# Reshaping a minibinder against a Paenibacillus response regulator

The surface covered by the binder was a largely hydrophobic patch of strands, loops and helix, with acidic residues at its edges. It belonged to a DNA-binding LytR/AlgR family response regulator from an unclassified Paenibacillus, possibly a single domain of that protein.

Target sequence: MGESERIVFPVLRKDGHSFSVDYVALEDIEFFEFIDNRVWAFTPNGKFQMLHTITDYAHLDGFAQTDRPFVVNQSRVVAFDPTWSQVLFKNKSRANVSGNLAKMLRSWLNHLPKV

The starting design was a 74-residue minibinder that made most of its contacts through its fourth helix.

Starting sequence: DVLERLKEIVREAKETGDAEEAIRRLREILKKYRKTPEGRRLLRQFVAYMKEVFPDDPEMFVKISQGAYLIILQ

All structures were computed, and every binding outcome is a prediction from those models, not a measurement. Each round put substitutions into the working design, the best binder up to that point, and was compared with it. They were carried forward only where stated.

## Round 1

The substitutions were R40M, E59V, Q66H and G67S. Arg40 had formed a salt bridge with target Glu5, and Glu59 had lain against target Leu12 and Phe19. Gln66 had hydrogen-bonded to target Tyr57 and the Pro10 and Leu51 backbones, and Gly67's backbone to target His52.

Predicted binding improved, and all four entered the working design. His66 kept the Pro10 and Tyr57 bonds and packed against target Phe9, Met50 and Leu51, while Ser67 bonded to His52. Val59 put a nonpolar group on Phe19, and Met40 had no stable contact. Better hydrophobic packing may have outweighed the lost salt bridge, though no substitution was isolated.

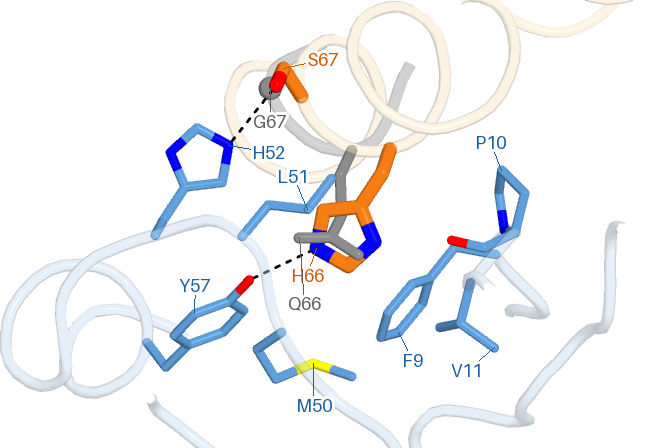
Q66H and G67S near target Pro10, His52 and Tyr57, with old side chains gray, new ones orange and target residues blue. The close-ups each come from a single predicted structure, whose polar contacts are dashed; the description keeps to bonds found in a majority of the models.

## Round 2

K63W and H66L replaced a lysine that grazed target Leu51 and the histidine bonded to target Pro10 and Tyr57.

The change seemed to hurt modelled binding. Trp63 packed against Leu51, and Leu66 against target Phe9 and His52. Leucine's side chain cannot hydrogen-bond, and losing both bonds was the likely cost.

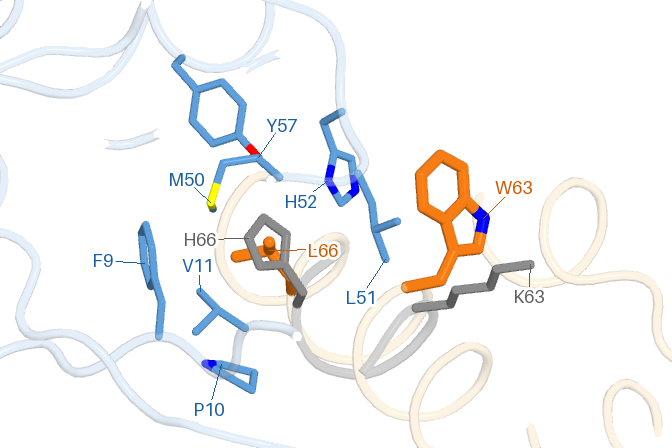
H66L and K63W near target Pro10, Leu51 and Tyr57.

## Round 3

This round combined R27M, K35R, P58D and F61L. Arg27 had brushed target His52, and Lys35 had paired with target Asp61. Pro58 had rested on target Phe19 and Ser20, and Phe61 on target Pro10 and Val21.

Together they were predicted to weaken binding greatly, and the binder could not be placed reliably. One possible cause was the exchange of a rigid, nonpolar proline for a charge beside Phe19.

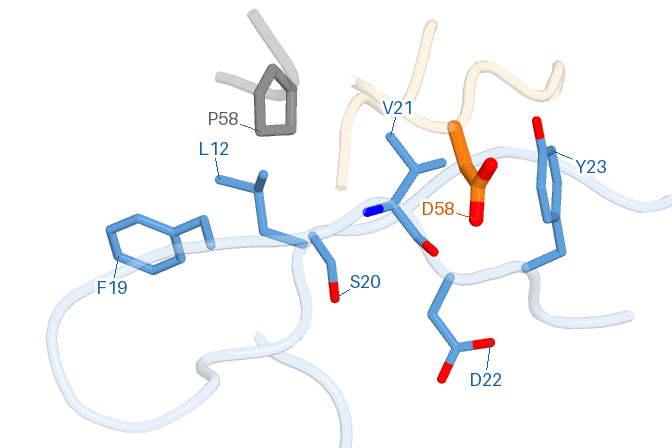
P58D near target Phe19 and Ser20, laid onto the earlier design's pose.

## Round 4

The substitutions were E20D, V59E, V62L and L70I. Glu20 had no lasting contact, and Val59 had touched target Phe19. Val62 had nestled among target Pro10, Val11, Leu12 and Val21, and Leu70 against target His52, Tyr57 and Leu60.

Once these were made, the computed interaction was severely undermined. Leu62 reached more residues, but Ile70 lost Leu60 and Glu59 returned a charge to Phe19. Binder Pro58, Phe61 and His66 also lost contacts, suggesting that the helix sat less well.

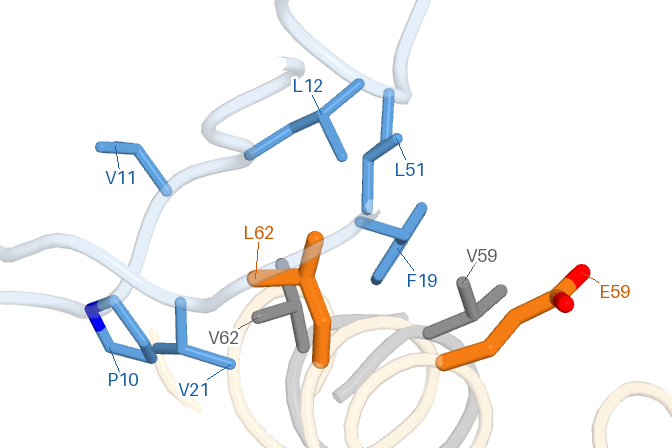
V62L and V59E near target Pro10, Leu12, Phe19 and Val21.

## Round 5

F61Q, S67Y, Y69M and L73K all fell in the fourth helix. Phe61 had covered target Pro10 and Val21, and Ser67 had bonded to target His52. Tyr69 had lain on target Phe9 and Pro10, and Leu73 on target Ile7.

The predicted verdict was much worse binding. Gln61 only skimmed Val21, and Tyr67 touched His52 without a hydrogen bond. Those losses probably outweighed Met69's added contact with target Val8 and Lys73's backbone bond to target Asp61.

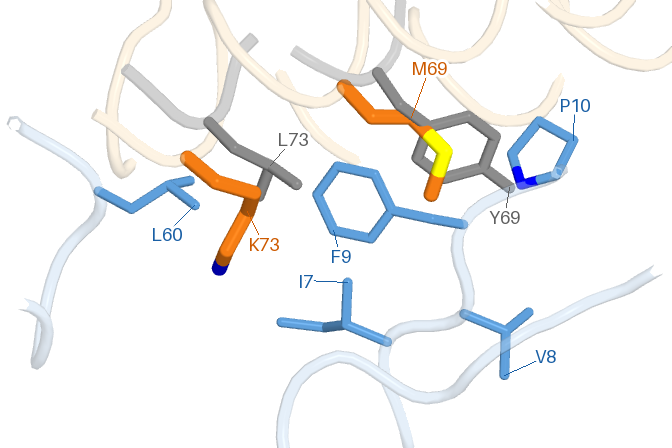
Y69M and L73K near target Ile7, Val8, Phe9 and Pro10.

## Round 6

P37E altered a third-helix proline with no stable target contact, and Y69T shortened the residue lying on target Phe9 and Pro10.

The pair seemed to help predicted binding, and both joined the working design. Glu37 stayed off the target and Thr69 touched only Phe9, but binder Met40, His66 and Leu70 gained packing on target Ile7, Pro10 and Phe9, respectively. Removing the bulky ring may have let the helix settle, although P37E could also have contributed.

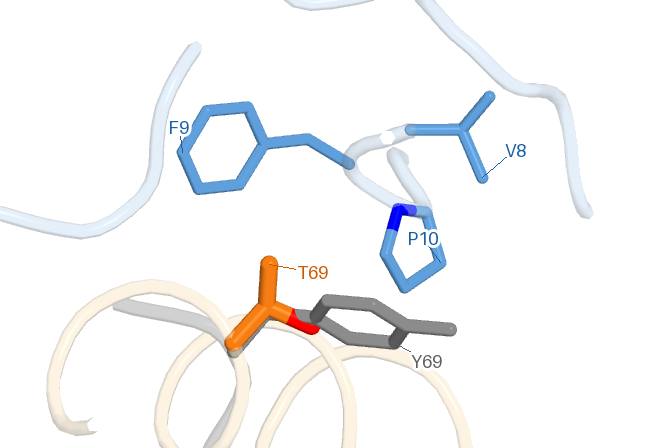
Y69T beside target Val8, Phe9 and Pro10.

## Round 7

K51Y and V59T replaced a lysine at the fringe of target Tyr23 and a valine now resting on target Leu12 and Phe19.

The prediction left binding about as it was. Tyr51 remained marginal, and Thr59 loosened its contact with both partners. Threonine's similarity to valine in shape may have made it tolerable.

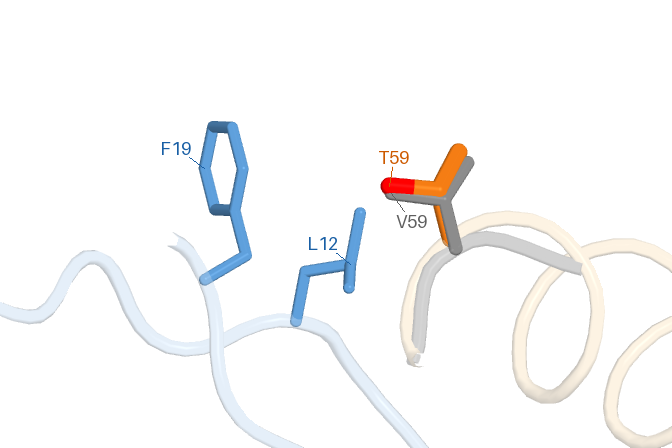
V59T beside target Leu12 and Phe19.

## Round 8

K35N and K51R changed the loop lysine paired with target Asp61 and the lysine near target Tyr23.

With both made, the modelled interaction was essentially preserved. Asn35 lost the salt bridge and Arg51 stayed peripheral. The bridge apparently added little, as is common for ion pairs exposed to water.

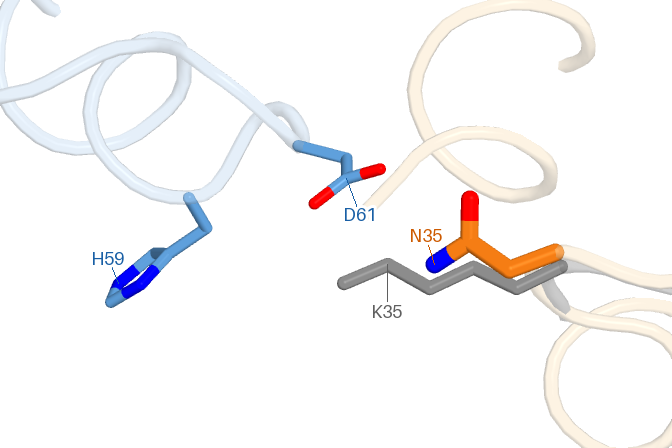
K35N near target His59 and Asp61.

## Round 9

The substitutions were S65A, T69I, L70A and L73W. Ser65 had grazed target Pro10, and Thr69 had touched target Phe9. Leu70 had sat among target Phe9, His52, Tyr57 and Leu60, and Leu73 against target Ile7, Phe9 and Leu60.

Computed binding worsened sharply. Ile69 added Pro10, but Ala70 scarcely reached the target and Trp73 kept only Ile7. Emptying the hydrophobic site at position 70 was a likely cause.

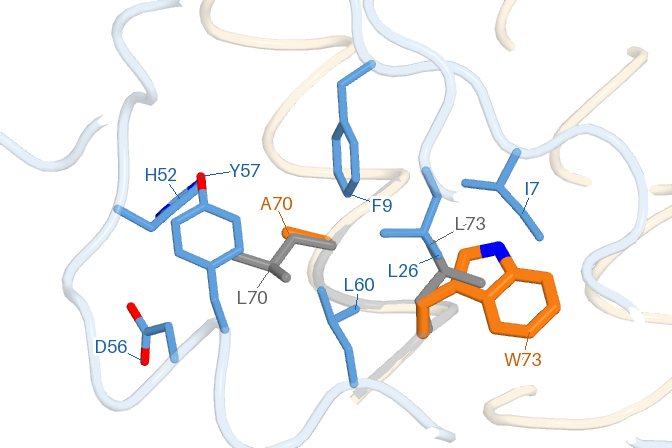
L73W and L70A near target Ile7, Phe9, Tyr57 and Leu60.

## Round 10

S65E and L73A replaced the serine near target Pro10 and the leucine spanning target Ile7, Phe9 and Leu60.

The change seemed to do little to predicted binding. Glu65 packed against Pro10, while Ala73 retained only Ile7. Either Leu73 contributed modestly or Glu65 made up for its loss.

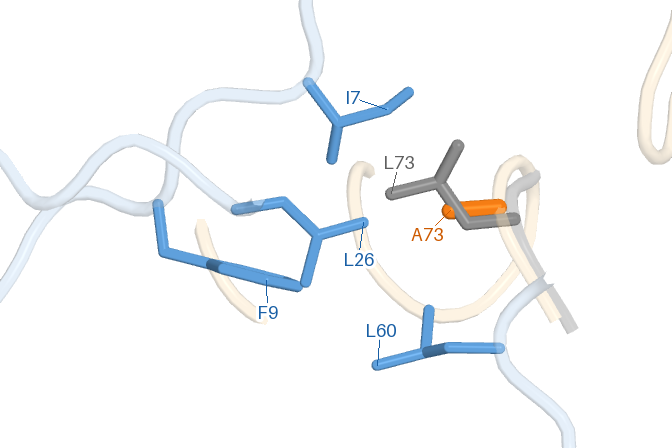
L73A near target Ile7, Phe9 and Leu60.

## Round 11

This round combined M40W, K51M, S67L and L73I. Met40 had touched target Ile7, Lys51 had brushed target Tyr23, and Ser67 had bonded to target His52. Leu73 had met target Ile7, Phe9 and Leu60.

The set was predicted to weaken binding. Each new residue kept its predecessor's partners, but Leu67 could not hydrogen-bond to His52. That may have mattered, as may the contacts lost by binder Val59 and His66 with target Phe19 and Met50.

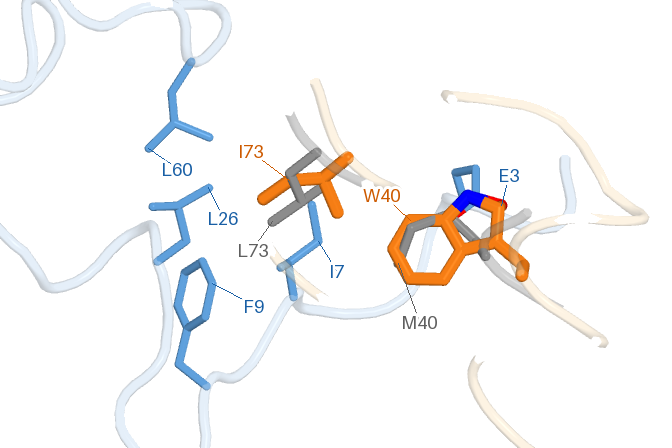
L73I and M40W near target Ile7, Phe9 and Leu60.

## Round 12

V59M and H66V replaced the valine on target Leu12 and Phe19 and the histidine bonded to target Pro10 and Tyr57.

Once they were made, the predicted interaction was badly undermined. Met59 traded Phe19 for target Leu51. Val66 lost both hydrogen bonds and its packing on target Met50 and Leu51, again suggesting that a purely nonpolar residue suited this site poorly.

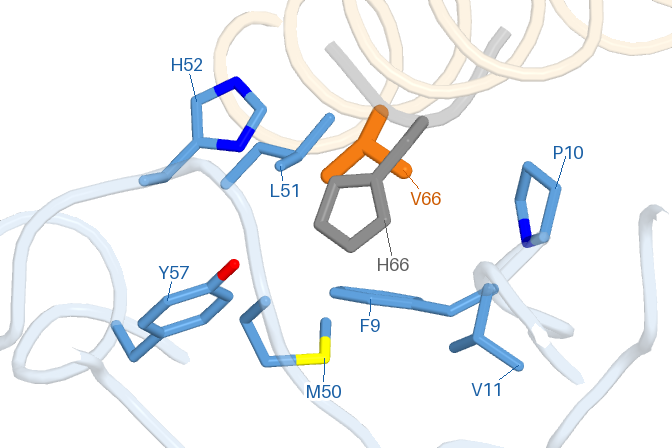
H66V near target Pro10, Met50, Leu51 and Tyr57.

## Round 13

K51A trimmed the lysine near target Tyr23. V62I enlarged the valine enclosed by target Pro10, Val11, Leu12, Val21 and Leu51.

Modelled binding worsened. Ala51 left the interface, Ile62 lost target Leu51, and binder Val59 and His66 each shed a contact. Since position 51 had tolerated other changes, the extra bulk at 62 was the likelier cause.

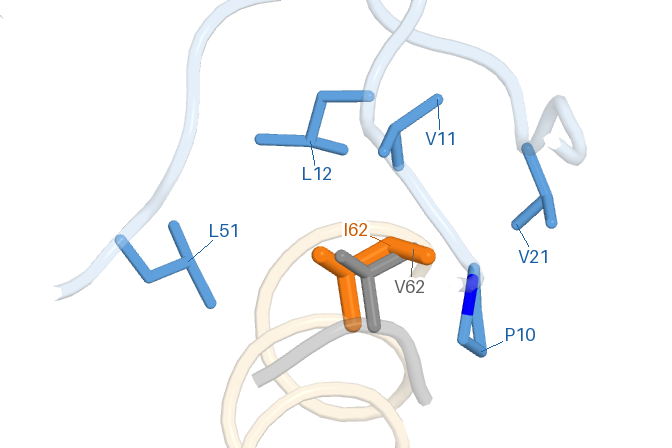
V62I among target Pro10, Val11, Leu12, Val21 and Leu51.

## Round 14

The substitutions were K51L, V59N, V62T and S65N. Lys51 and Ser65 had skimmed target Tyr23 and Pro10, respectively. Val59 had covered target Leu12 and Phe19, and Val62 had filled the neighboring pocket.

The changes seemed to hurt computed binding. Thr62 lost target Val21 and Leu51, and Asn59 kept only a faint contact with Leu12. Polar groups probably matched this greasy surface poorly.

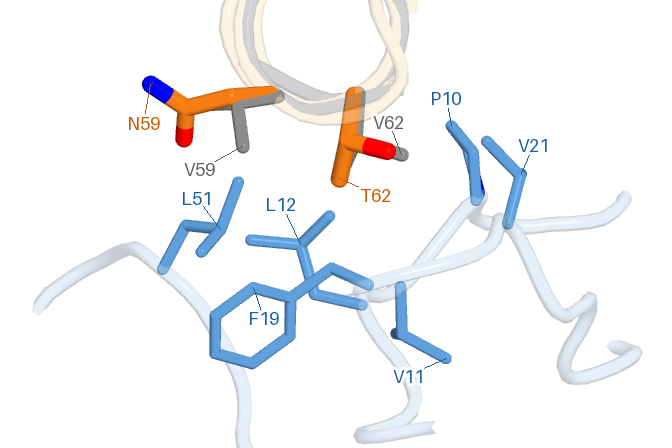
V62T and V59N near target Leu12, Phe19, Val21 and Leu51.

## Round 15

K35E reversed the charge paired with target Asp61, and P58S replaced the proline on target Phe19 and Ser20.

The pair was predicted to weaken binding greatly, and no trustworthy complex emerged. Glu35 may have repelled Asp61, and serine lacked the ring that packed on the target and probably steadied the start of the helix.

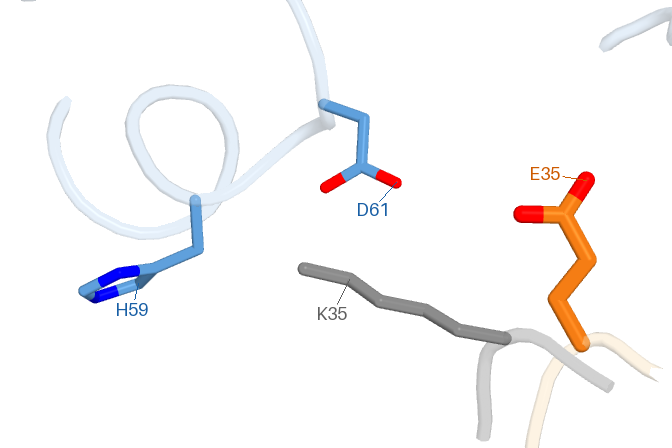
K35E near target His59 and Asp61, laid onto the earlier design's pose.

## Round 16

This round combined K35R, V59I, L70E and Q74L. Lys35 had paired with target Asp61, and Val59 had touched target Leu12 and Phe19. Leu70 had occupied the site by target Phe9 and Tyr57, and Gln74 had bonded to the backbone of target Asp56.

With these made, the modelled interaction was undermined. Arg35 lost the bridge, Ile59 kept its partners, and Leu74 gained packing. Glu70 hydrogen-bonded to target Leu51, His52 and Tyr57, while binder His66 and Ser67 lost their bonds to Tyr57 and His52. The carboxylate seemed to compete for existing partners, and was probably costly to bury.

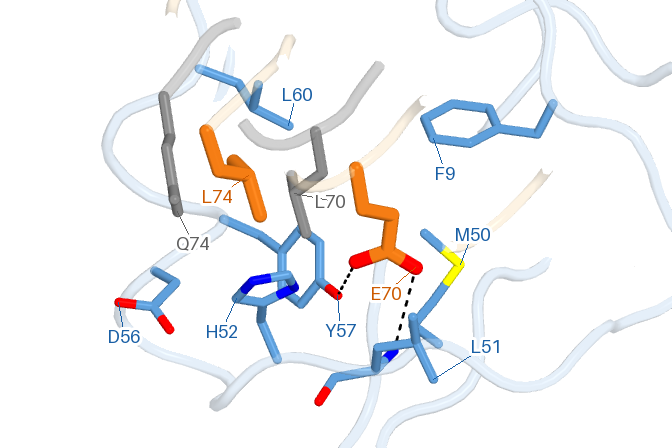
L70E and Q74L near target His52, Asp56, Tyr57 and Leu60.

## Round 17

F61Y and H66Y replaced the phenylalanine on target Pro10, Val21 and Tyr23 and the histidine bonded to target Pro10 and Tyr57.

The predicted verdict was far worse binding. Tyr61 bonded to Tyr23, and Tyr66 packed widely and bonded to Tyr57 and the backbone of target Leu51. These contacts did not readily explain the size of the drop, though the Pro10 backbone bond was gone.

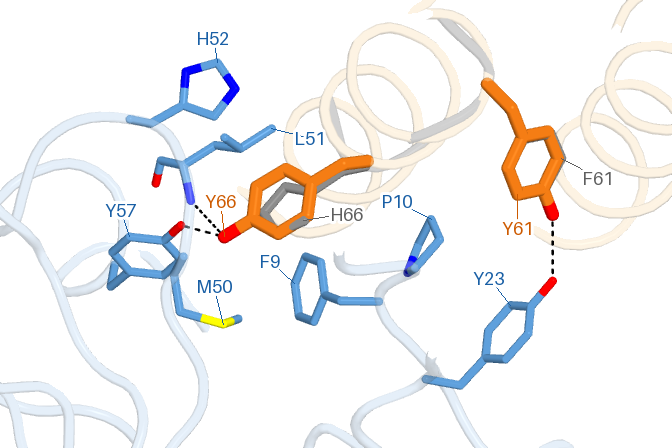
H66Y and F61Y near target Pro10, Tyr23, Leu51 and Tyr57.

## Round 18

The substitutions were P58H, V59L, L70F and L73Y. Pro58 and Val59 had shared target Phe19, while Leu70 and Leu73 had shared target Phe9 and Leu60.

The set seemed to hurt predicted binding severely, leaving the binder's position uncertain. Larger side chains at both ends of the helix may have kept it from seating.

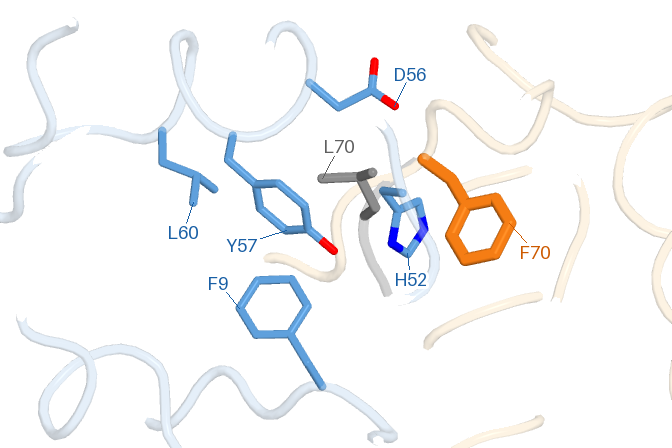
L70F near target Phe9, His52, Tyr57 and Leu60.

## Round 19

P58F and S65D replaced the proline on target Phe19 and Ser20 and the serine near target Pro10.

They were predicted to weaken binding greatly, again without a dependable bound model. Position 65 had accepted an acid in round 10, so suspicion fell on the loss of proline, whose shape even a hydrophobic residue might not replace.

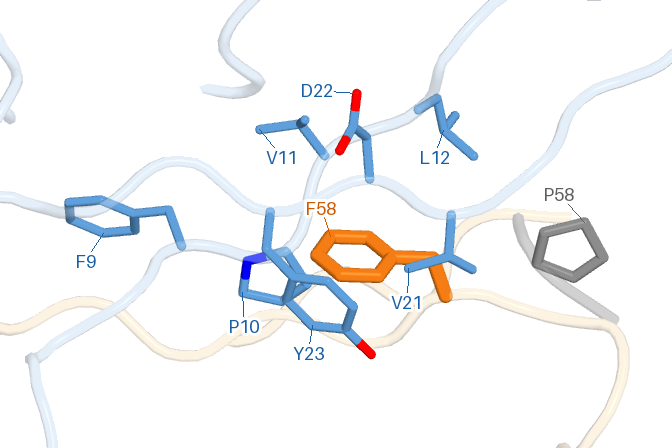
P58F near target Leu12, Val21 and Tyr23, laid onto the earlier design's pose.

## The best design

The best design came from round 6 and carried P37E, R40M, E59V, Q66H, G67S and Y69T. Its interface was modelled with confidence, and it was predicted to bind far better than the starting design.

Final sequence: DVLERLKEIVREAKETGDAEEAIRRLREILKKYRKTEEGMRLLRQFVAYMKEVFPDDPVMFVKISHSATLIILQ

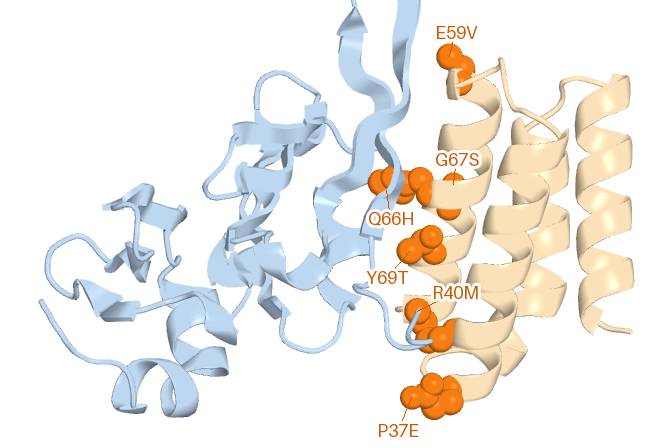
The final complex, with the target pale blue, the binder pale orange and side chains that differ from the start as orange spheres.

## What this target wants

The predictions favored a closely fitted fourth helix, though the grouped substitutions make each position's role an inference. Pro58 sat on target Phe19 and Ser20, and every variant lacking it lost a reliable pose. Valine suited 59, with threonine tolerated, and phenylalanine suited 61, over target Pro10, Val21 and Tyr23. Val62 fitted the pocket by target Val11 and Leu12, while Leu70 filled the site by target Phe9, Tyr57 and Leu60.

Between those hydrophobic anchors, the models preferred compact polar residues: His66 bonding to target Tyr57 and the Pro10 backbone, Ser67 bonding to target His52, and Thr69 beside target Phe9. Binder positions 35, 51, 65 and 73 were more forgiving. The predictions argued against replacing Pro58, adding bulk or polarity at 62, shrinking or charging 70, and giving up the hydrogen bonds at 66 and 67 for hydrophobic packing.